# Nanobody substitutions against Nitrosococcus oceani ribonuclease HII

The site on ribonuclease HII from Nitrosococcus oceani poses a mixed chemical problem. Its strands present aliphatic side chains beside an arginine, with glutamines nearby, so a binder must cover nonpolar surface while providing partners for any polar groups it screens from water. Structures and the direction of every binding change are computational predictions, unconfirmed by measurement.

Target sequence: MLLDGGILSTSVLGQRVAGVDEVGRGPLAGPVIAGAVILDPECPISGVKDSKQLTAPARERLAALIQAQAVAWALGRAEAAEIDQFNILQASLLAMERAISALSVVPDLVLVDGKHCPPTVCPVRAIVKGDQQIMAIGAASIVAKVARDAEMIAFEESYPGYGFGIHKGYPTRAHLAALKALGPCSIHRRSFRPVRRFLEA

Starting nanobody: QVQLQESGGGLVQAGGSLRLSCAASGSSLSKGLVGWYRQAPGKQREFVAISYRTTTVSAGSVKGRFTISRDNAKNTVYLQMNSLEPEDTAVYYCNVEILKLDYWGQGTQVTVSA

This is the structural model for those sequences.
Amino acid sequence: MLLDGGILSTSVLGQRVAGVDEVGRGPLAGPVIAGAVILDPECPISGVKDSKQLTAPARERLAALIQAQAVAWALGRAEAAEIDQFNILQASLLAMERAISALSVVPDLVLVDGKHCPPTVCPVRAIVKGDQQIMAIGAASIVAKVARDAEMIAFEESYPGYGFGIHKGYPTRAHLAALKALGPCSIHRRSFRPVRRFLEA
Amino acid sequence: QVQLQESGGGLVQAGGSLRLSCAASGSSLSKGLVGWYRQAPGKQREFVAISYRTTTVSAGSVKGRFTISRDNAKNTVYLQMNSLEPEDTAVYYCNVEILKLDYWGQGTQVTVSA
């Protein structure tokens, strides 16, 4: 049994621990995406704790390494329309539920970043700042961020002029100016106040 | 209904060891998701270790030093704390989730002197 790294599942004992995190609660546009990752304790992955300091290409290589060496990983998403229908908290929990359900291996325990657990039949616990304490949660965050960033870059081509390739939908000055000039597009979160004000005017 | 009582805290010098115990009454721990959390003065409560059945997970900050374990016959969960550092000074809380309900102990103080 290996406890090195502080985030070692007991998969040596036949137990599987999934780490879960979401990305994209703050943006005015695009989906919220969750990652779920079950790590292999015999294939340690360095750099997960320092991933926020990495350049985008380095983070992408780390995500690819995680995806190649994880026991299982999956993504789940909730679209802007679902965010508007439910709200951002419930949509992020829905994305997490979808990521967990999409895992090819059924986890014995699910550890989720934050304060709230998604609905699941698996034993589940929320861990505040879990991405800093549990390597599987940190790995899920990396995979989700890289996936969401890539999708927002692709949206630049589908919705030119908003700057999605740069700001990834976050409420930057450039994004708000584009909203004023062009109005919201179909991936904008119409329930979010900075977007809604252009629908009501 | 379910009650948790922590014990085993105290003052210890850096490098020392303590074993915390959490005795449960009112329900069996055998199928519970059990854990240890800690809260230092002026800080948020943070995760230390979790056990579910035979699976255990520890926080990165305590890796290799703290081990959660159970004794189901005594309905008790333990936290073995080795190589203690002053930064481990906190109130340690036992937590258990049974049938989606959370139960918390009152906490036990651990103080690690330099």
């Amino acid at each position: 049994m290996l406890l090195d790294g502080g985030i070692l599942s007991t998969s040596v004992l036949g137990q599987r621990v999934a780490g879960v995190d979401e990305v994209g609660r703050g943006p005015l546009a695009g989906p919220v995406i969750a990652g779920a990752v079950i790590l292999d304790p015999e294939c340690p992955i360095s750099g997960v704790k320092d991933s926020k300091q990495l350049t985008a290409p380095a983070r992408e290589r780390l995500a690819a390494l995680i995806q190649a060496q994880a026991v299982a990983w999956a993504l789940g998403r909730a679209e802007a329309a679902e965010i508007d229908q439910f709200n951002i908290l419930q949509a992020s929990l829905l994305a997490m539920e979808r990521a967990i359900s999409a895992l090819s291996v059924v986890p014995d325990l699910v550890l989720v970043d934050g304060k709230h657990c998604p609905p699941t039949v698996c034993p589940v616990r929320a861990i505040v700042k879990g991405d800093q304490q549990i390597m599987a949660i940190g790995a899920a965050s990396i995979v989700a961020k890289v996936a969401r960033d890539a999708e927002m870059i692709a949206f630049e081509e589908s919705y030119p002029g908003y700057g999605f390739g740069i700001h990834k939908g976050y409420p930057t000055r450039a994004h708000l100016a584009a909203l004023k000039a062009l109005g919201p597009c179909s991936i904008h979160r119409r329930s979010f106040r900075p977007v809604r004000r252009f629908l009501e005017a | 209904q379910v009650q948790l009582q922590e014990s085993g805290g105290g003052l210890v010098q850096a490098g020392g060891s303590l074993r915390l115990s959490c005795a449960a009454s009112g329900s069996s721990l055998s199928k519970g998701l059990v854990g240890w959390y800690r809260q230092a003065p002026g800080k948020q409560r943070e995760f230390v270790a979790i056990s579910y059945r035979t699976t255990t997970v520890s926080a990165g900050s305590v890796k290799g030093r703290f081990t959660i374990s159970r004794d189901n016959a005594k309905n008790t969960v333990y936290l073995q704390m080795n190589s203690l550092e002053p930064e481990d000074t906190a109130v340690y809380y036992c937590n258990v989730e049974i049938l989606k309900l959370d139960y918390w102990g009152q906490g036990t103080q651990v103080t690690v002197s330099a």

Numbering is sequential along each chain rather than by an antibody scheme, and residues belong to the binder unless labelled as the target's. Each candidate is built from and compared with the incumbent, the best design so far.

## V57A

Predicted affinity increases with V57A in CDR2, and this candidate becomes the incumbent. V57 rests against target V17 and L111, whereas alanine only grazes them. The reduced contact does not explain the gain.

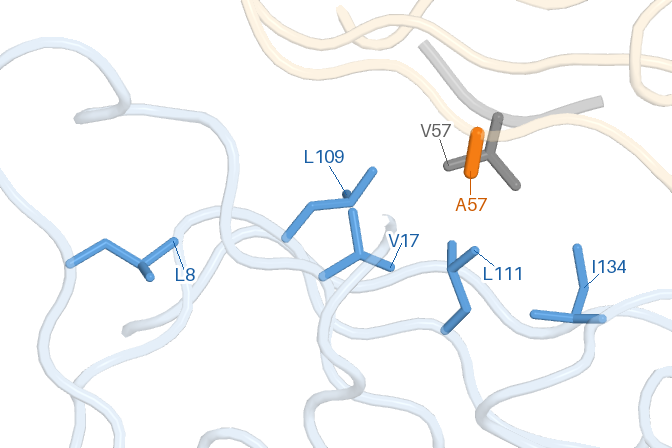
V57A is shown with the old side chain gray, the new one orange, and target residues including V17 and L111 blue. In every panel, a dashed line is a polar contact in that particular model; the description keeps to bonds found in a majority of the models.

## I50K/Y52R

The CDR2 pair I50K/Y52R is strongly disfavored by the calculation and is dropped. In the incumbent, I50 lies against target L111 and R125, and Y52 covers target P123. The candidate has no reliable pose, but positive charges plausibly suit neither a nonpolar patch nor a neighboring arginine.

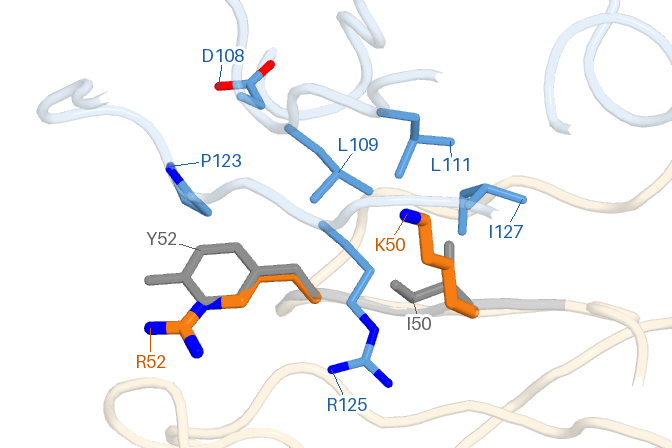
I50K/Y52R is laid onto the earlier design's pose beside target L111, P123 and R125.

## I50L/N95R

Predicted affinity is much lower for I50L/N95R, so the incumbent stays. The substitutions reshape the side chain facing target L111 and replace a CDR3 asparagine that hydrogen-bonds to target R125. No dependable binding mode emerges; repulsion between the arginines is a possible cause.

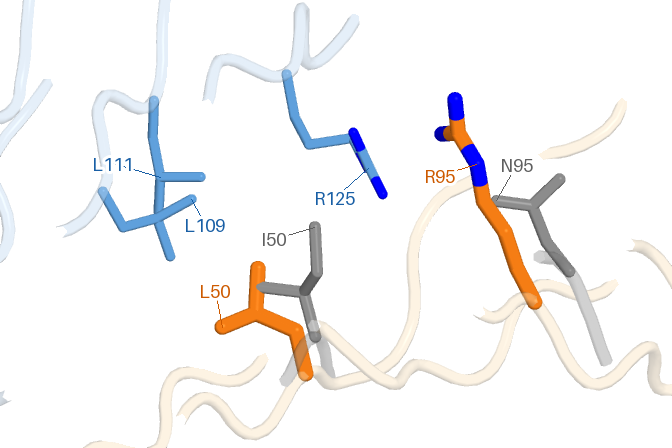
I50L/N95R appears with target L109, L111 and R125.

## L29I/T55I

With L29I/T55I, predicted affinity decreases sharply, and the pair is not kept. CDR1 position 29 has no persistent target contact in either form. In CDR2, T55 hydrogen-bonds to the backbone of target G14 and touches target Q15, D108 and L109. Isoleucine lacks the hydroxyl and sits against target Q15, V17 and L109. The binder shifts, gaining a backbone bond between T56 and target S9 while A59 and G60 release target Q133, an exchange that may be costly.

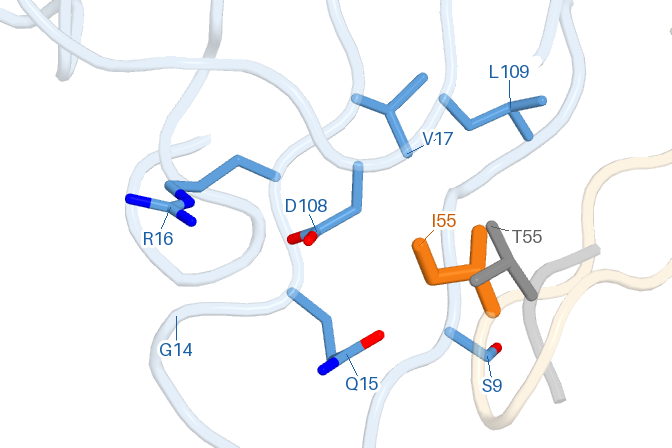
T55I is shown near target G14, Q15, V17 and L109.

## T55R/D102K

The calculation strongly disfavors T55R/D102K, leaving the incumbent in place. The pair removes the threonine bonded to target G14 and reverses a CDR3 charge that forms a salt bridge with target R125. New contacts cannot be assigned reliably, though lysine would be expected to repel that arginine.

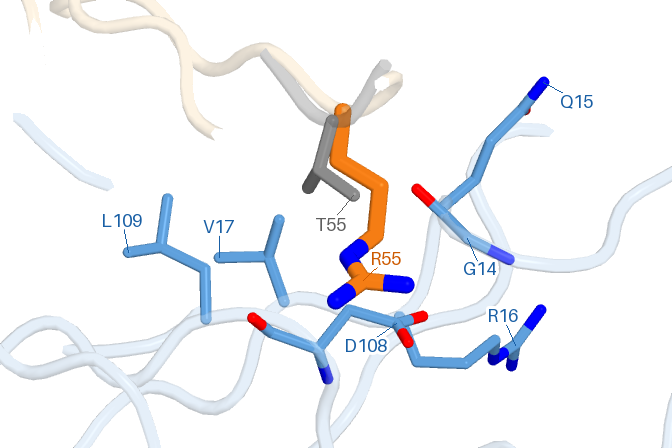
T55R is overlaid on the earlier design's pose near target G14, Q15 and D108.

## L33I/E97D

L33I/E97D is favored by the calculation and is carried forward. In CDR1, L33 only brushes target L109, P123 and V124, while isoleucine settles against the latter two. In CDR3, the shorter aspartate preserves the salt bridge to target R125. Y52 also gains contact with target L109. Closer nonpolar packing with the charge pairing intact may explain the gain, although neither substitution is isolated.

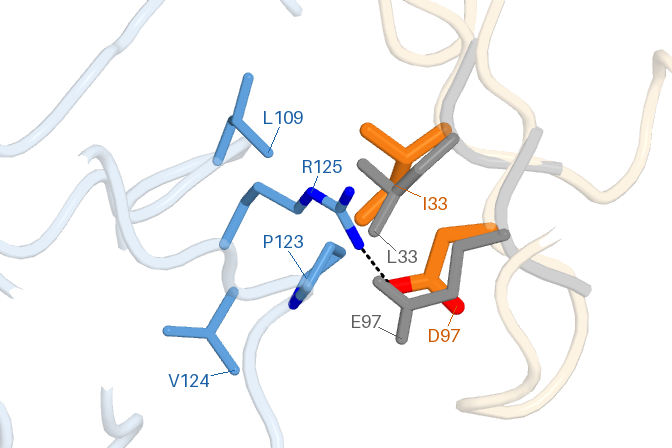
L33I/E97D is shown with target L109, P123, V124 and R125.

## T55I/A57V

Predicted affinity is higher for the CDR2 pair T55I/A57V, which gives the new incumbent. I55 gives up the hydrogen bond to target G14 but adds target V17 to its contacts with target Q15 and L109. Where alanine scarcely reaches target L111, the restored valine meets both it and target I134. Hydrogen bonds also form from T54 to target Q15 and from the G60 and S61 backbones to target Q133. Since I55 and V57 each lost an earlier comparison, their value appears to depend on the surrounding residues.

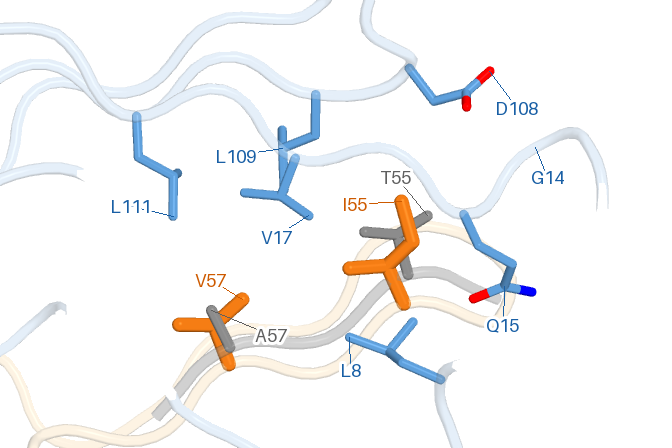
T55I/A57V appears beside target Q15, V17, L109 and L111.

## V57W/D97I

V57W/D97I has far lower predicted affinity and is set aside. Tryptophan contacts target L111 and I134, as valine does, but I97 trades the salt bridge with target R125 for contact with target L109 and P123. The binder adopts a different pose, which could reflect the added bulk, the lost charge or both.

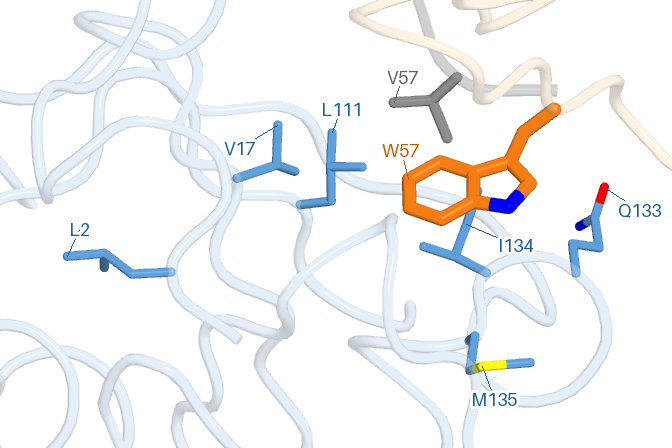
V57W is shown with target V17, L111, Q133 and I134.

## I33L/D102P

Predicted affinity decreases steeply with I33L/D102P, and the incumbent is retained. I33 contacts target L109 and P123; leucine keeps the former and engages target R125, including through a backbone hydrogen bond. Proline loses the D102 salt bridge and makes no lasting contact. In the shifted pose, K100 bonds to the backbone of target C122, apparently too little to offset the lost charge pair and the contacts that A59, G60 and S61 surrender at target Q133.

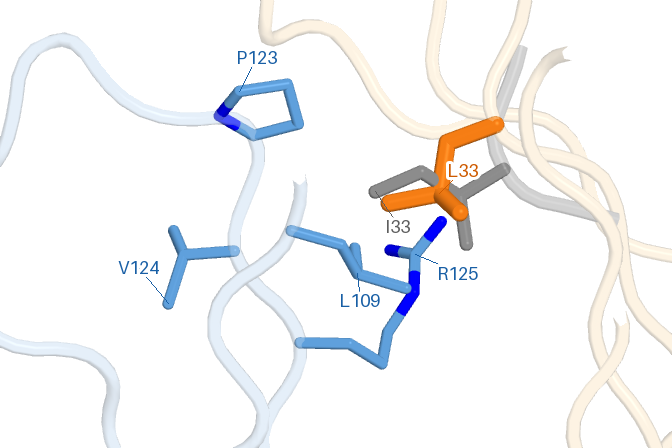
I33L appears near target L109, P123, V124 and R125.

## L29I

L29I alone leaves predicted affinity essentially unchanged and is not adopted. Neither isomer at this CDR1 position engages the target steadily. This suggests that the earlier L29I/T55I loss arose mainly from T55I in that background.

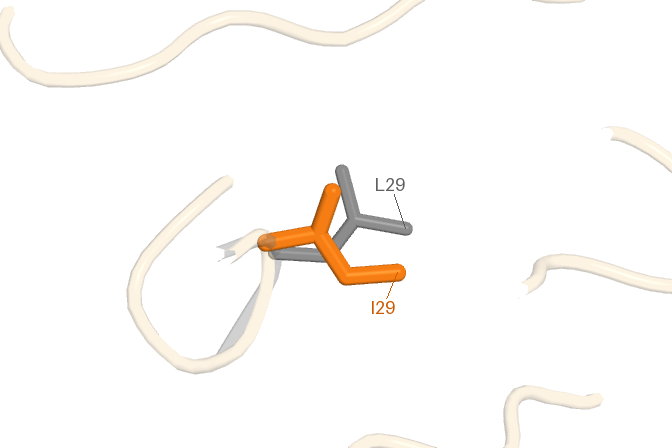
L29I is shown with no target residue close enough to draw.

## V57M/S58L

V57M/S58L in CDR2 is heavily disfavored by the calculation and is discarded. Methionine keeps valine's contacts with target L111 and I134 and extends to target I7. Position 58 remains marginal, with serine skimming target Q133 and leucine also skimming target G5. The S61 backbone loses its hydrogen bond to target Q133, perhaps because larger side chains disturb this segment.

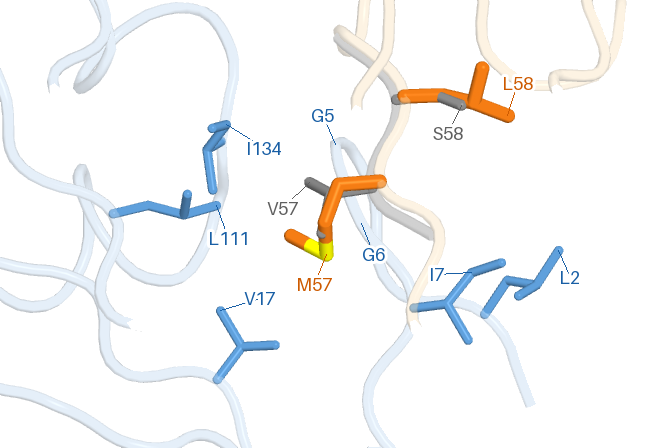
V57M/S58L is shown beside target G5, I7, L111 and I134.

## I33V/D97W

For I33V/D97W, predicted affinity is much lower, and the incumbent stands. Position 33 exchanges target L109 and P123 for target R125. Tryptophan lies against target P123 and R125 but cannot reproduce aspartate's salt bridge, and framework Y37 loses its hydrogen bond to the same arginine. Packing around this charge seems a poor replacement for polar partners.

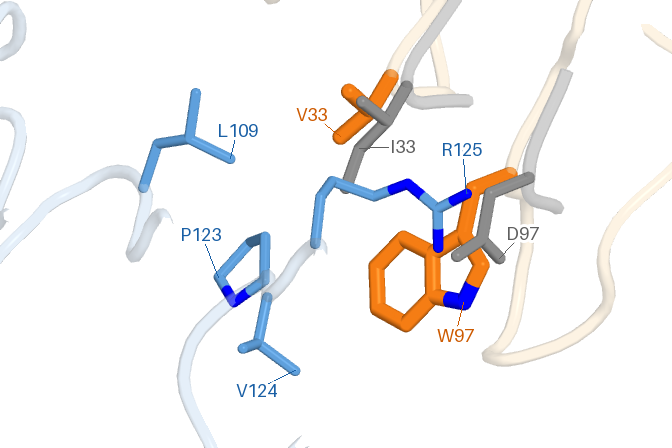
I33V/D97W appears with target L109, P123, V124 and R125.

## I55V/T56V

A large decrease in predicted affinity accompanies I55V/T56V in CDR2, so neither substitution is kept. V55 retains isoleucine's contacts with target Q15 and V17 but no longer reaches target L109. T56 lightly touches target I7 and L8, whereas V56 has no stable contact. These modest differences do not fully explain the size of the loss.

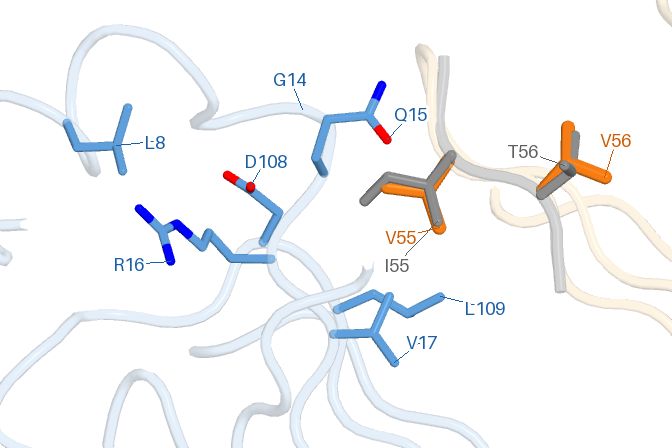
I55V/T56V is shown near target L8, Q15, V17 and L109.

## Y52F

Predicted affinity is about the same with Y52F in CDR2, and the incumbent keeps tyrosine. Both rings cover target L109 and P123, suggesting that the hydroxyl contributes little.

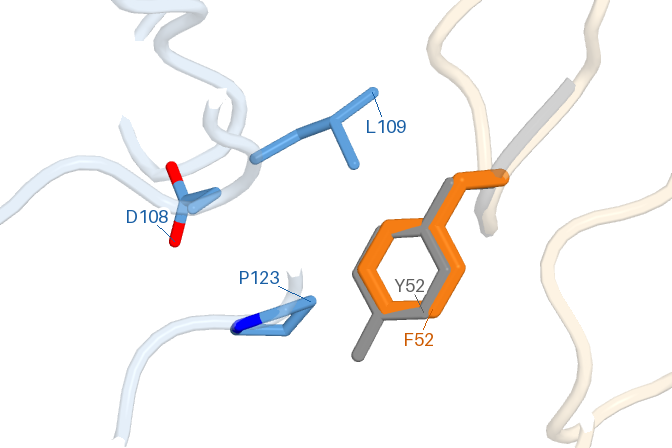
Y52F appears beside target D108, L109 and P123.

## I33P/I50F

The calculation strongly disfavors I33P/I50F, which is not carried forward. The incumbent's isoleucines cover target L109 and P123 from position 33 and target L111 from position 50. The candidate cannot be placed with confidence. Proline may distort the backbone, and phenylalanine may crowd the interface.

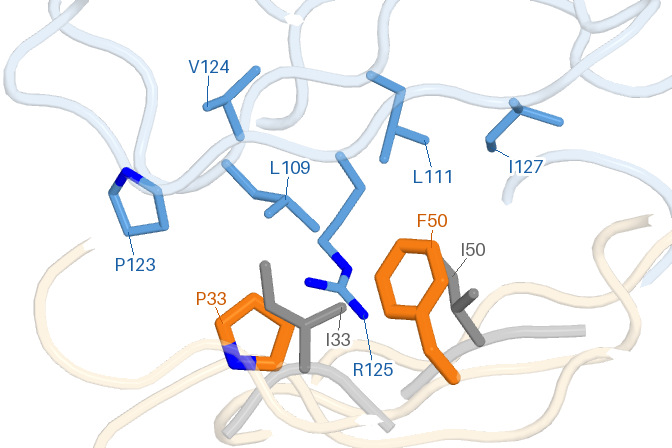
I33P/I50F is shown with target L109, L111, P123 and R125.

## I55Y/D102T

Predicted affinity is lower with I55Y/D102T, so the incumbent remains. Tyrosine keeps isoleucine's partners and adds target L111, but threonine forfeits the D102 salt bridge to target R125. As the binder shifts, it gains contacts through I33, F47 and I50, while losing those of Y37 with target R125 and V57 with target L111, and the G60 bond to the target Q133 backbone. The losses apparently outweigh the gains.

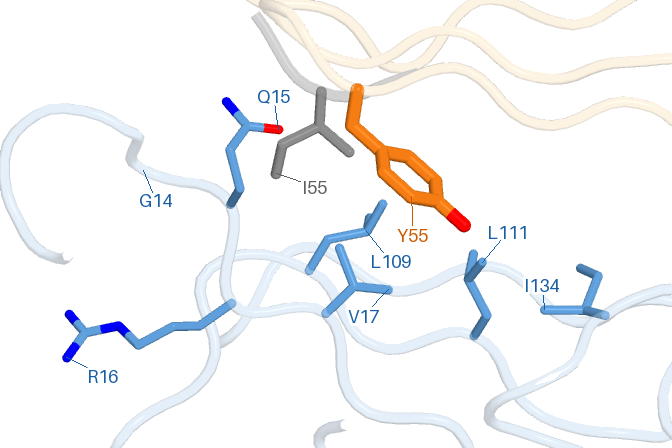
I55Y appears near target Q15, V17, L109 and L111.

## L33I/T55I/E97D

The best design overall is the incumbent produced by T55I/A57V. With position 57 back to valine, it differs from the start by L33I/T55I/E97D. Its predicted affinity is much higher than that of the starting nanobody, and its interface is modelled with confidence.

Final sequence: QVQLQESGGGLVQAGGSLRLSCAASGSSLSKGIVGWYRQAPGKQREFVAISYRTITVSAGSVKGRFTISRDNAKNTVYLQMNSLEPEDTAVYYCNVDILKLDYWGQGTQVTVSA

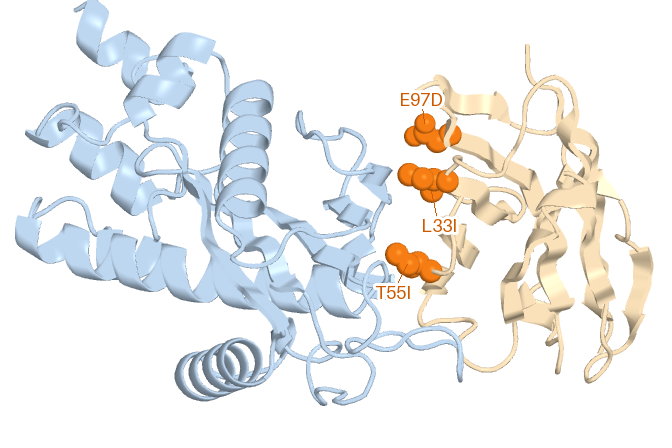
The final complex shows the target in pale blue, the binder in pale orange and the L33I/T55I/E97D side chains as orange spheres.

The predictions favor a binder that surrounds target R125 with polar partners: acids at 97 and 102, supported by hydrogen bonds from Y37 and N95. On the nonpolar surface, they favor medium-sized branched side chains, with I33 on target L109 and P123, I50 on target L111, and I55 together with V57 spanning target V17, L109, L111 and I134. Either tyrosine or phenylalanine serves at 52, and framework F47 covers target I127 and I134. Hydrogen bonds from T54 to target Q15 and from G60 and S61 to target Q133 complete the modelled interface.

The calculation disfavors candidates that remove either acid, place positive charge near target R125, enlarge 50 or 57, or loosen the backbone bonds to target Q133. Because those results come from paired substitutions, they identify combinations to avoid more firmly than they establish the cost of any single residue.